# A nanobody against a Paenibacillus WYL domain-containing protein

The starting design was a nanobody that rested all three of its binding loops (CDRs) on a WYL domain-containing protein from Paenibacillus.

Target sequence: MRMAMGQIIEIVYLDKAGKITQRKIEVLAIRDGRIRATCLTAGAPRVFLLSNILAWHPVRGQKYA

Starting nanobody: EVQLVESGGGLVQPGGSLTLSCAASGFTFDGPYAAWYRQAPGKKRELVAGINFFDMTLYDDSVKGRFTISRDNAKNSVYLQMNSLRAEDTAVYYCARLRRFSGLKVYFVWGQGTLVTVSS

Predicted starting complex, target first:
């Protein structure tokens, strides 16, 4: 199972402060160890480090539709 | 029913090496994330090293260059190679793995811990 551009996923993410958060994001690009995304909770763009993603899955357990 | 069993802890002199192992049983590792945490007496449990689904690793700054996390998915196992051990590395080391609870919720499964003592 692979992340893809345009996909809406939920991630478990380790931030710089060591806090674990869970967010829904829309993947806009994946390159150079980073995900450029829209954070759907905040409605704003954000960059996530792939190394700090602890888990992910498609929203509703399947592809978005 | 998922059980994590750590092994490889013990007493070692400063500058020594140990390899910790963590074997999972009772459930298929489909795993996004596995990690080693440690807890010294009177301190909170802290992340030492983690490895995610992409095989990307992260380390606490205090162990970078000395510790290496790895995994063997065929054996459903995660390892921590600890080199150049120091007295401040003395702690109980815990294996942790993320697992899906229900729907979109996840939780950690923890092992019982293995003691590492670094002392002359």
């Amino acid at each position: 199972m692979r992340m893809a551009m345009g996909q809406i996923i939920e991630i478990v993410y380790l931030d710089k402060a060591g806090k674990i958060t869970q967010r829904k994001i829309e993947v806009l690009a994946i390159r150079d160890g980073r995900i450029r995304a829209t954070c759907l909770t905040a409605g704003a763009p954000r960059v996530f480090l792939l190394s700090n993603i602890l888990a992910w899955h498609p929203v509703r357990g399947q592809k978005y539709a | 029913e998922v059980q994590l069993v750590e092994s490889g802890g013990g007493l070692v002199q400063p500058g020594g090496s140990l390899t910790l192992s963590c074997a999972a049983s009772g459930f298929t590792f489909d795993g996004p994330y596995a990690a080693w945490y440690r807890q010294a007496p009177g301190k909170k449990r802290e992340l030492v090293a983690g490895i995610n689904f992409f095989d990307m690793t992260l380390y606490d700054d205090s162990v970078k260059g000395r510790f290496t996390i790895s995994r063997d998915n065929a054996k459903n196992s995660v390892y921590l190679q600890m080199n150049s051990l120091r007295a401040e590395d003395t702690a109980v080391y815990y294996c942790a793995r993320l697992r899906r609870f229900s729907g979109l919720k996840v939780y950690f499964v923890w092992g019982q811990g293995t003691l590492v003592t670094v002392s002359s």

All structures were predicted, and the effect of each swap was inferred from computation rather than measured. Numbering runs sequentially along each chain, not by an antibody scheme, and residues belong to the nanobody unless assigned to the target.

In CDR1, Tyr33 lay against target Leu54, their backbones joined by a hydrogen bond. In CDR2, Asn52 hydrogen-bonded to the backbone of target Leu50 and Ile53. Phe54 and Met56 covered target Leu50, on a short helix, while Leu58 met target Leu14. CDR3 lay across the target's strands, with Leu98, Leu104, Val106 and Phe108 against target Leu54, Glu10, Val12 and Ile20, respectively.

## N52Y + F53W + M56W + L98M

The first design replaced the hydrogen-bonding Asn52, Phe53 (grazing target Met1 and Trp56), Met56 (on target Leu50 and Ser51) and Leu98 (on target Leu54). It ranked lower than the start, which remained the working design. No reliable binding pose emerged. Three larger side chains may have crowded CDR2, but no single swap could be blamed.

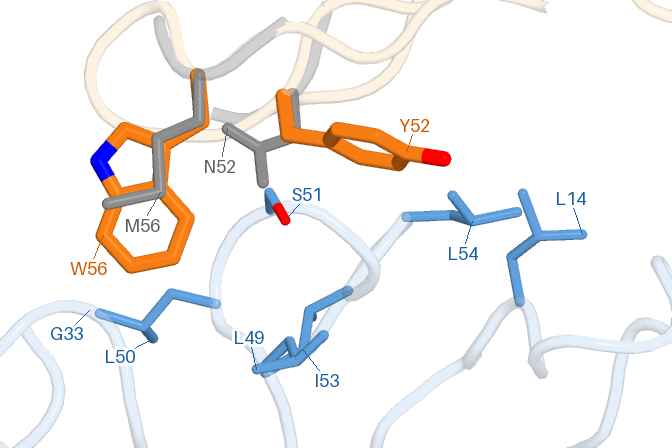
N52Y and M56W overlaid on the earlier pose, with old side chains in gray, new ones in orange and target residues, including Leu50, Ser51 and Ile53, in blue. In every panel, a dashed line is a polar contact in that particular model; the text goes by what most predictions agree on, which may be fewer bonds.

## Y33V + F108V

Valine replaced two aromatics, Tyr33 on target Leu54 and Phe108 on target Ile20. The pair was expected to reduce affinity and was dropped. The nanobody could not be placed with confidence, perhaps because one or both valines fell short of their partners.

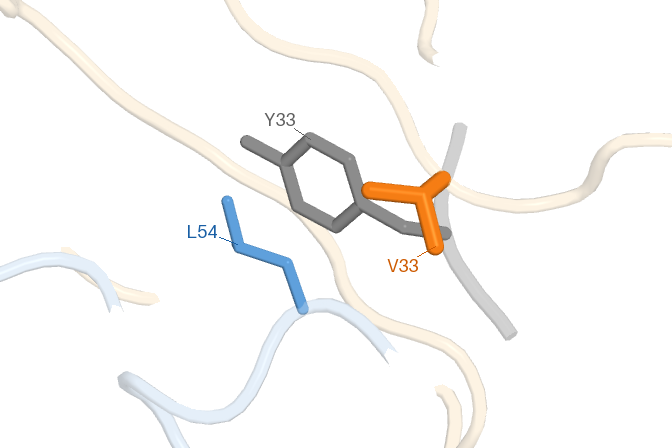
Y33V beside target Leu54.

## L58V + F108L

Leu58, on target Leu14, and Phe108, on target Ile20, both became smaller hydrophobic residues. This design ranked higher and became the working design.

Val58 now touched target Ser51, and Leu108 kept the contact with target Ile20. Val106 gained packing and a backbone hydrogen bond with target Gln22, while Leu104 left target Glu10. The reduced bulk may have let the loops settle differently.

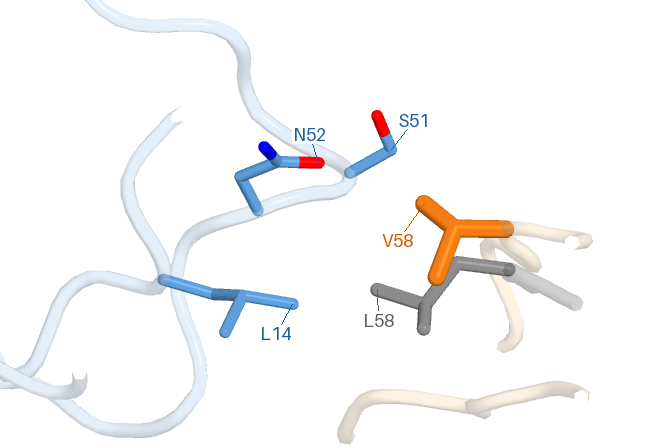
L58V with target Leu14, Ser51 and Asn52.

## Y33F

This swap removed only the hydroxyl of Tyr33, which rested on target Leu54. The result was expected to be a weaker binder, so tyrosine stayed. Phe33 met the same leucine, and the contacts left the difference unexplained.

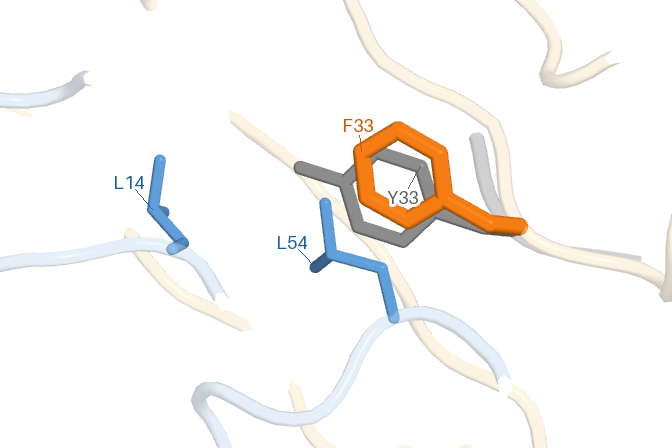
Y33F with target Leu14 and Leu54.

## M56T + L98A

Met56, covering target Leu50 and Ser51, and Leu98, against target Leu54, were both shortened. The design ranked lower and was set aside. Its pose was uncertain, but less hydrophobic cover for the two target leucines was a plausible cost.

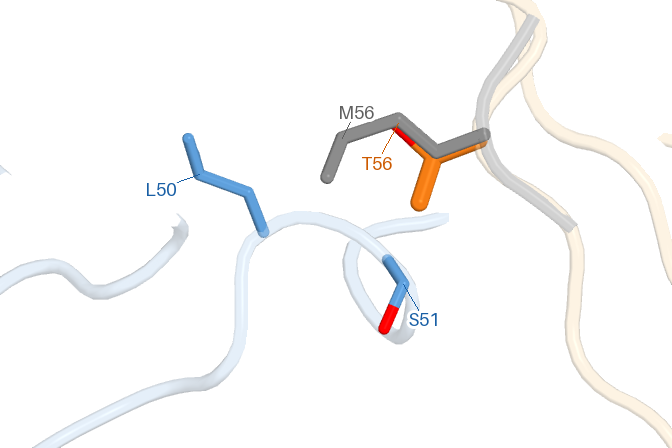
M56T overlaid on the earlier pose, beside target Leu50 and Ser51.

## V106Q + L108V

Both swaps fell in CDR3, where Val106 touched target Val12 and Gln22 and Leu108 touched target Ile20. Together they were expected to reduce affinity sharply, and neither was kept. No dependable pose was found. A polar amide and a shorter side chain may have been a poor match for this nonpolar patch.

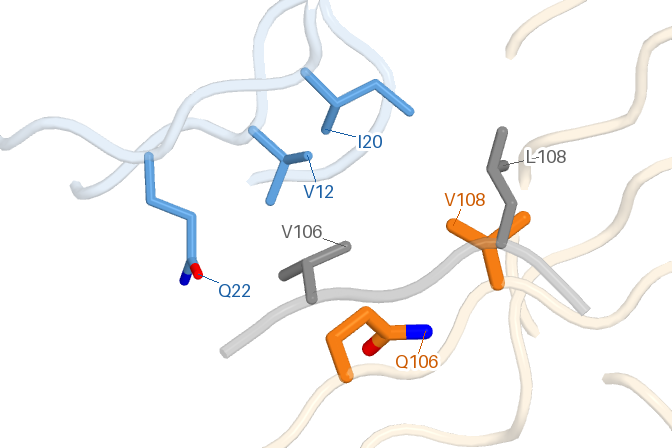
V106Q and L108V overlaid on the earlier pose, with target Val12, Ile20 and Gln22.

## Y33R

Arginine took the place of Tyr33 on target Leu54. The design ranked far lower and was discarded. It had no well-defined pose, probably because a flexible, charged side chain could not replace a broad ring against leucine.

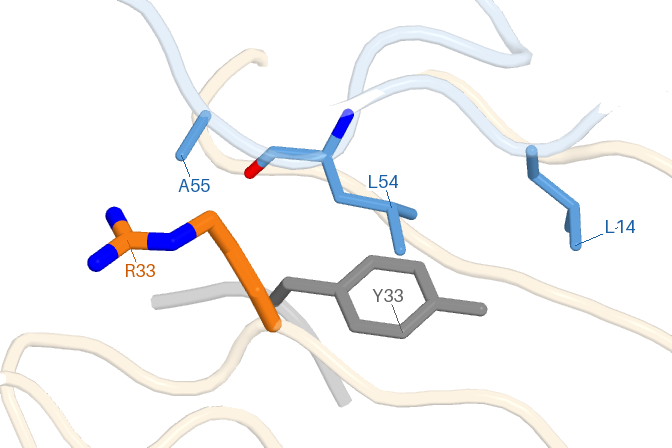
Y33R with target Leu14, Leu54 and Ala55.

## Y33R + N52F + F53G + S102I

The same arginine came with swaps at Asn52, bonded to the target backbone, Phe53, now resting on target Trp56, and Ser102, which had no stable contact. A much weaker binder was expected, and the working design stood. The pose was again unresolved. The added swaps did not rescue Y33R, though their own effects could not be separated.

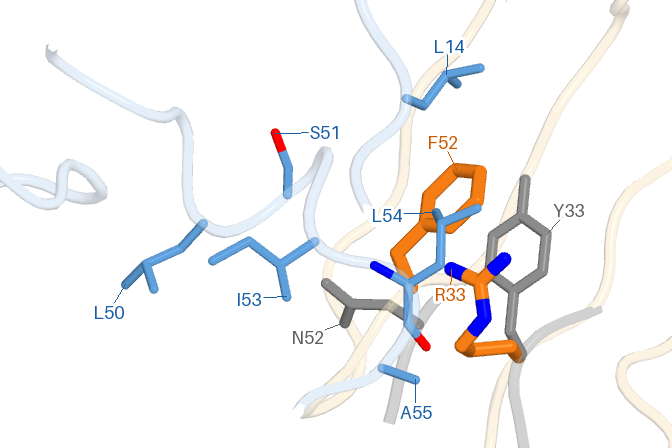
N52F and Y33R overlaid on the earlier pose, near target Leu50, Ile53 and Leu54.

## Y33N + V106I

Tyr33, on target Leu54, became a small amide, while Val106, on target Val12 and Gln22, grew by one carbon. This pair ranked far lower and was left behind. With no trustworthy pose, the cause could have been the lost ring, crowding at position 106, or both.

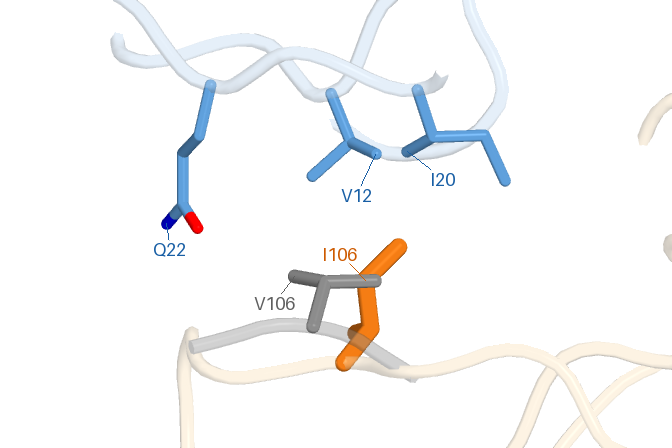
V106I with target Val12, Ile20 and Gln22.

## Y33W + R100W

Tryptophan replaced both Tyr33, on target Leu54, and Arg100, a CDR3 residue that only brushed target Glu10, Val12, Gln22 and His57. The swaps were expected to enhance affinity and were carried forward.

Trp33 stayed on target Leu54, and Trp100 spread across target Glu10, Ile11, Val12, Ala55, Trp56 and His57. Framework Leu47 also reached target Leu14. The broad indole at position 100 probably covered the strands better than arginine had, although neither swap was tested alone.

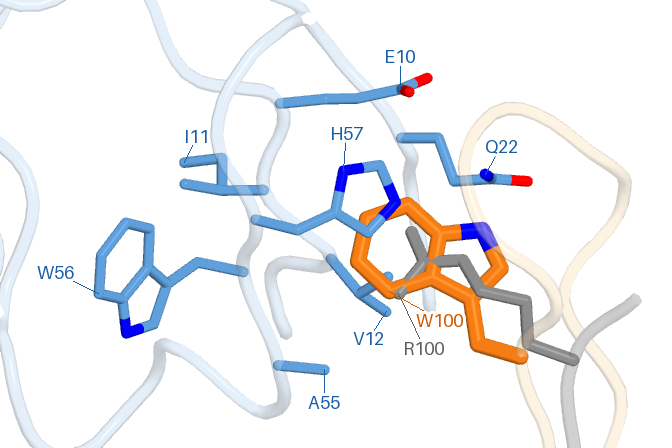
R100W with target Glu10, Val12, Ala55, Trp56 and His57.

## M56L + S102P + L104N + V106A

Before these swaps, Met56 lay on target Leu50 and Ser51, and Ser102 skimmed target His57. Leu104 and Val106 made backbone hydrogen bonds to target Gln22, with Val106 also packed against it and target Val12. The combination ranked higher and became the working design.

Leu56 kept the helix contacts, and Pro102 settled against target His57. Both hydrogen bonds survived, as backbone bonds can when side chains change. Ala106 still met target Val12 but no longer packed against target Gln22, and Trp100 lost target Ile11. Proline may have steadied CDR3, but the gain belonged to the set.

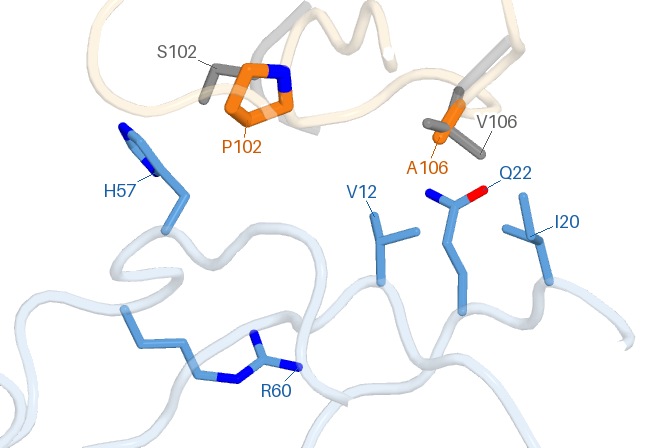
V106A and S102P with target Val12, Ile20, Gln22 and His57.

## P32H

Pro32 in CDR1, which had no lasting contact with the target, became histidine. The design was expected to be a stronger binder, and the swap was kept. His32 made no stable contact either, but Phe53 gained one with target Ala55. The effect was presumably indirect, perhaps through a freer backbone beside Trp33.

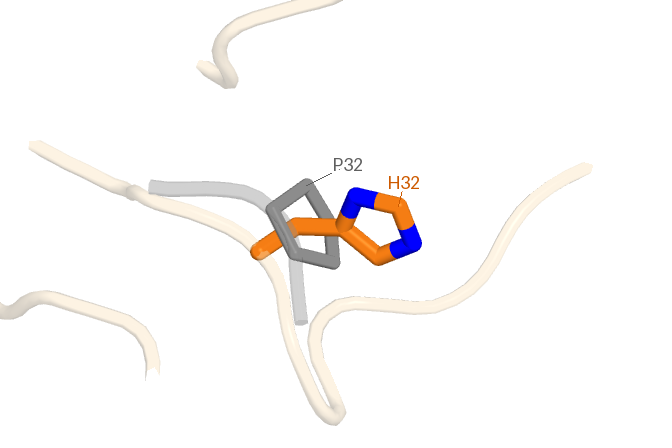
P32H, with no target residue near enough to be drawn.

## F53R + V58E

Charged residues replaced Phe53, by now lying across target Ile53 through Trp56, and Val58, on target Ser51. Expected affinity fell steeply, so neither was retained. Arg53 only grazed target Trp56, and Glu58 scarcely reached target Ser51 and Asn52. Lost hydrophobic packing was the likely cause.

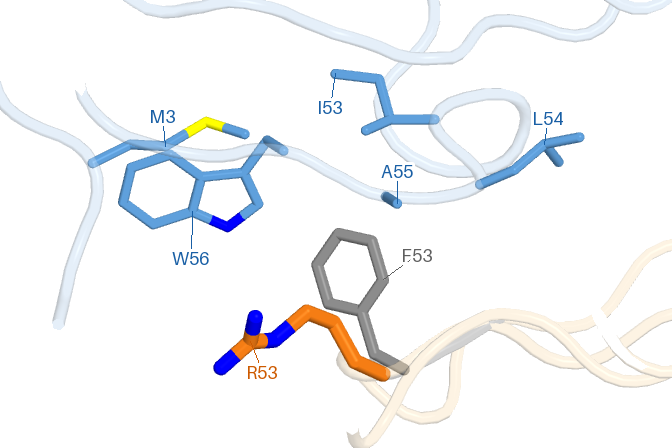
F53R with target Ile53, Leu54, Ala55 and Trp56.

## W33I + N52M

Trp33, on target Leu54, became isoleucine, and Asn52, bonded to the backbone of target Leu50 and Ile53, became methionine. The design ranked far lower and was dropped. No convincing pose remained. Isoleucine lacks a ring and methionine cannot reproduce the amide's hydrogen bonds, so hydrophobicity alone appeared insufficient.

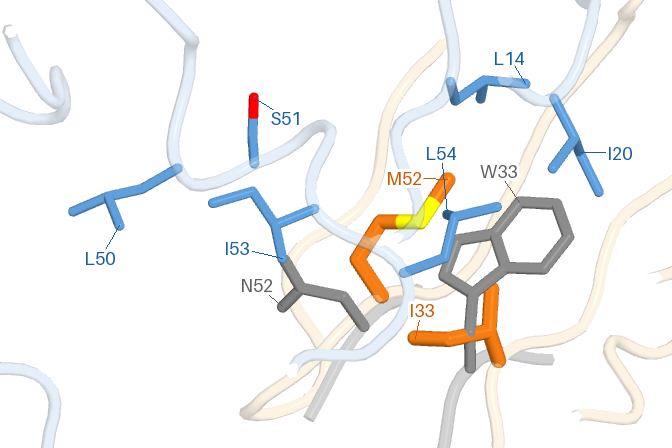
N52M and W33I with target Leu50, Ile53 and Leu54.

## L98G

This swap removed the side chain of Leu98, which touched target Val12 and Leu54. The result was expected to be a far weaker binder, and leucine stayed. Gly98 had no persistent contact with the target and probably left a cavity between those two hydrophobic residues.

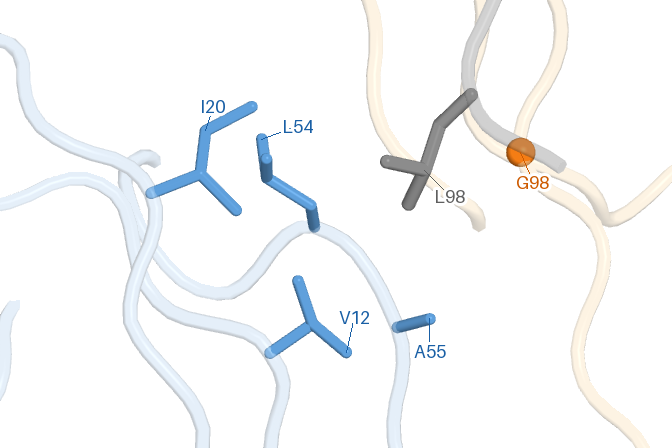
L98G with target Val12, Ile20, Leu54 and Ala55.

## F53H + F54L

Two neighboring phenylalanines changed, Phe53 on target Ile53 through Trp56 and Phe54 on target Leu50. The design ranked about level with the working design, which was retained. His53 only brushed target Ile53, Leu54 and Trp56, and the new leucine hardly met target Leu50. The contacts did not explain why looser packing was tolerated.

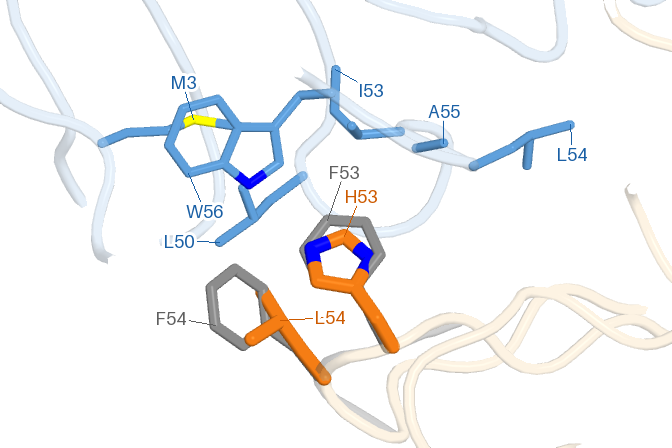
F53H and F54L with target Met3, Leu50, Ile53, Leu54 and Trp56.

## The final design

The best design carried P32H + Y33W + M56L + L58V + R100W + S102P + L104N + V106A + F108L. It ranked far higher than the start, and its interface was predicted with confidence.

Final nanobody: EVQLVESGGGLVQPGGSLTLSCAASGFTFDGHWAAWYRQAPGKKRELVAGINFFDLTVYDDSVKGRFTISRDNAKNSVYLQMNSLRAEDTAVYYCARLRWFPGNKAYLVWGQGTLVTVSS

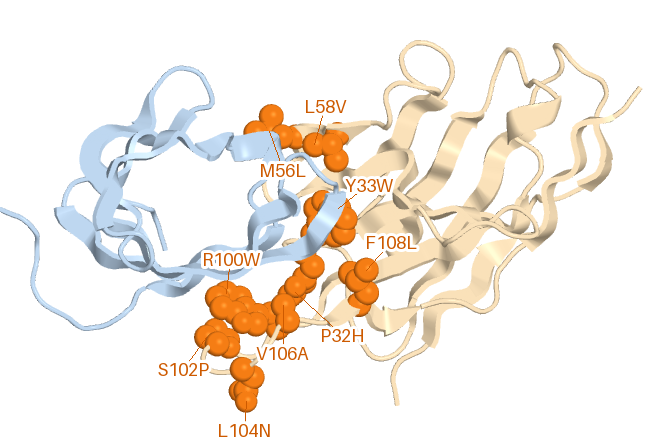
The final complex, with the target in pale blue, the nanobody in pale orange and side chains that differ from the start as orange spheres.

## What this target wants from a binder

The predictions favored hydrophobic cover for target Leu54 and Val12, with a large aromatic at position 33 and leucine at 98. Single swaps supported both: tyrosine outranked phenylalanine and, by far, arginine at 33, and leucine far outranked glycine at 98. Tryptophan at 33 was favored together with Trp100, which extended the cover to target His57.

At the target's helix, the favored arrangement had Asn52 bonding to the backbone, with Leu56 and Val58 packed nearby. Along the strands, it had Pro102 on target His57, a small nonpolar residue at 106, Leu108 on target Ile20, and backbone bonds from 104 and 106 to target Gln22. These preferences came from combined swaps and were less certain individually. Histidine was preferred to proline at 32 without a steady contact, and the phenylalanines at 53 and 54 could give way to histidine and leucine.

The predictions argued against losing the ring at 33 or the side chain at 98. They also disfavored the combinations that replaced Asn52, enlarged residue 106 or put charges at 53 and 58.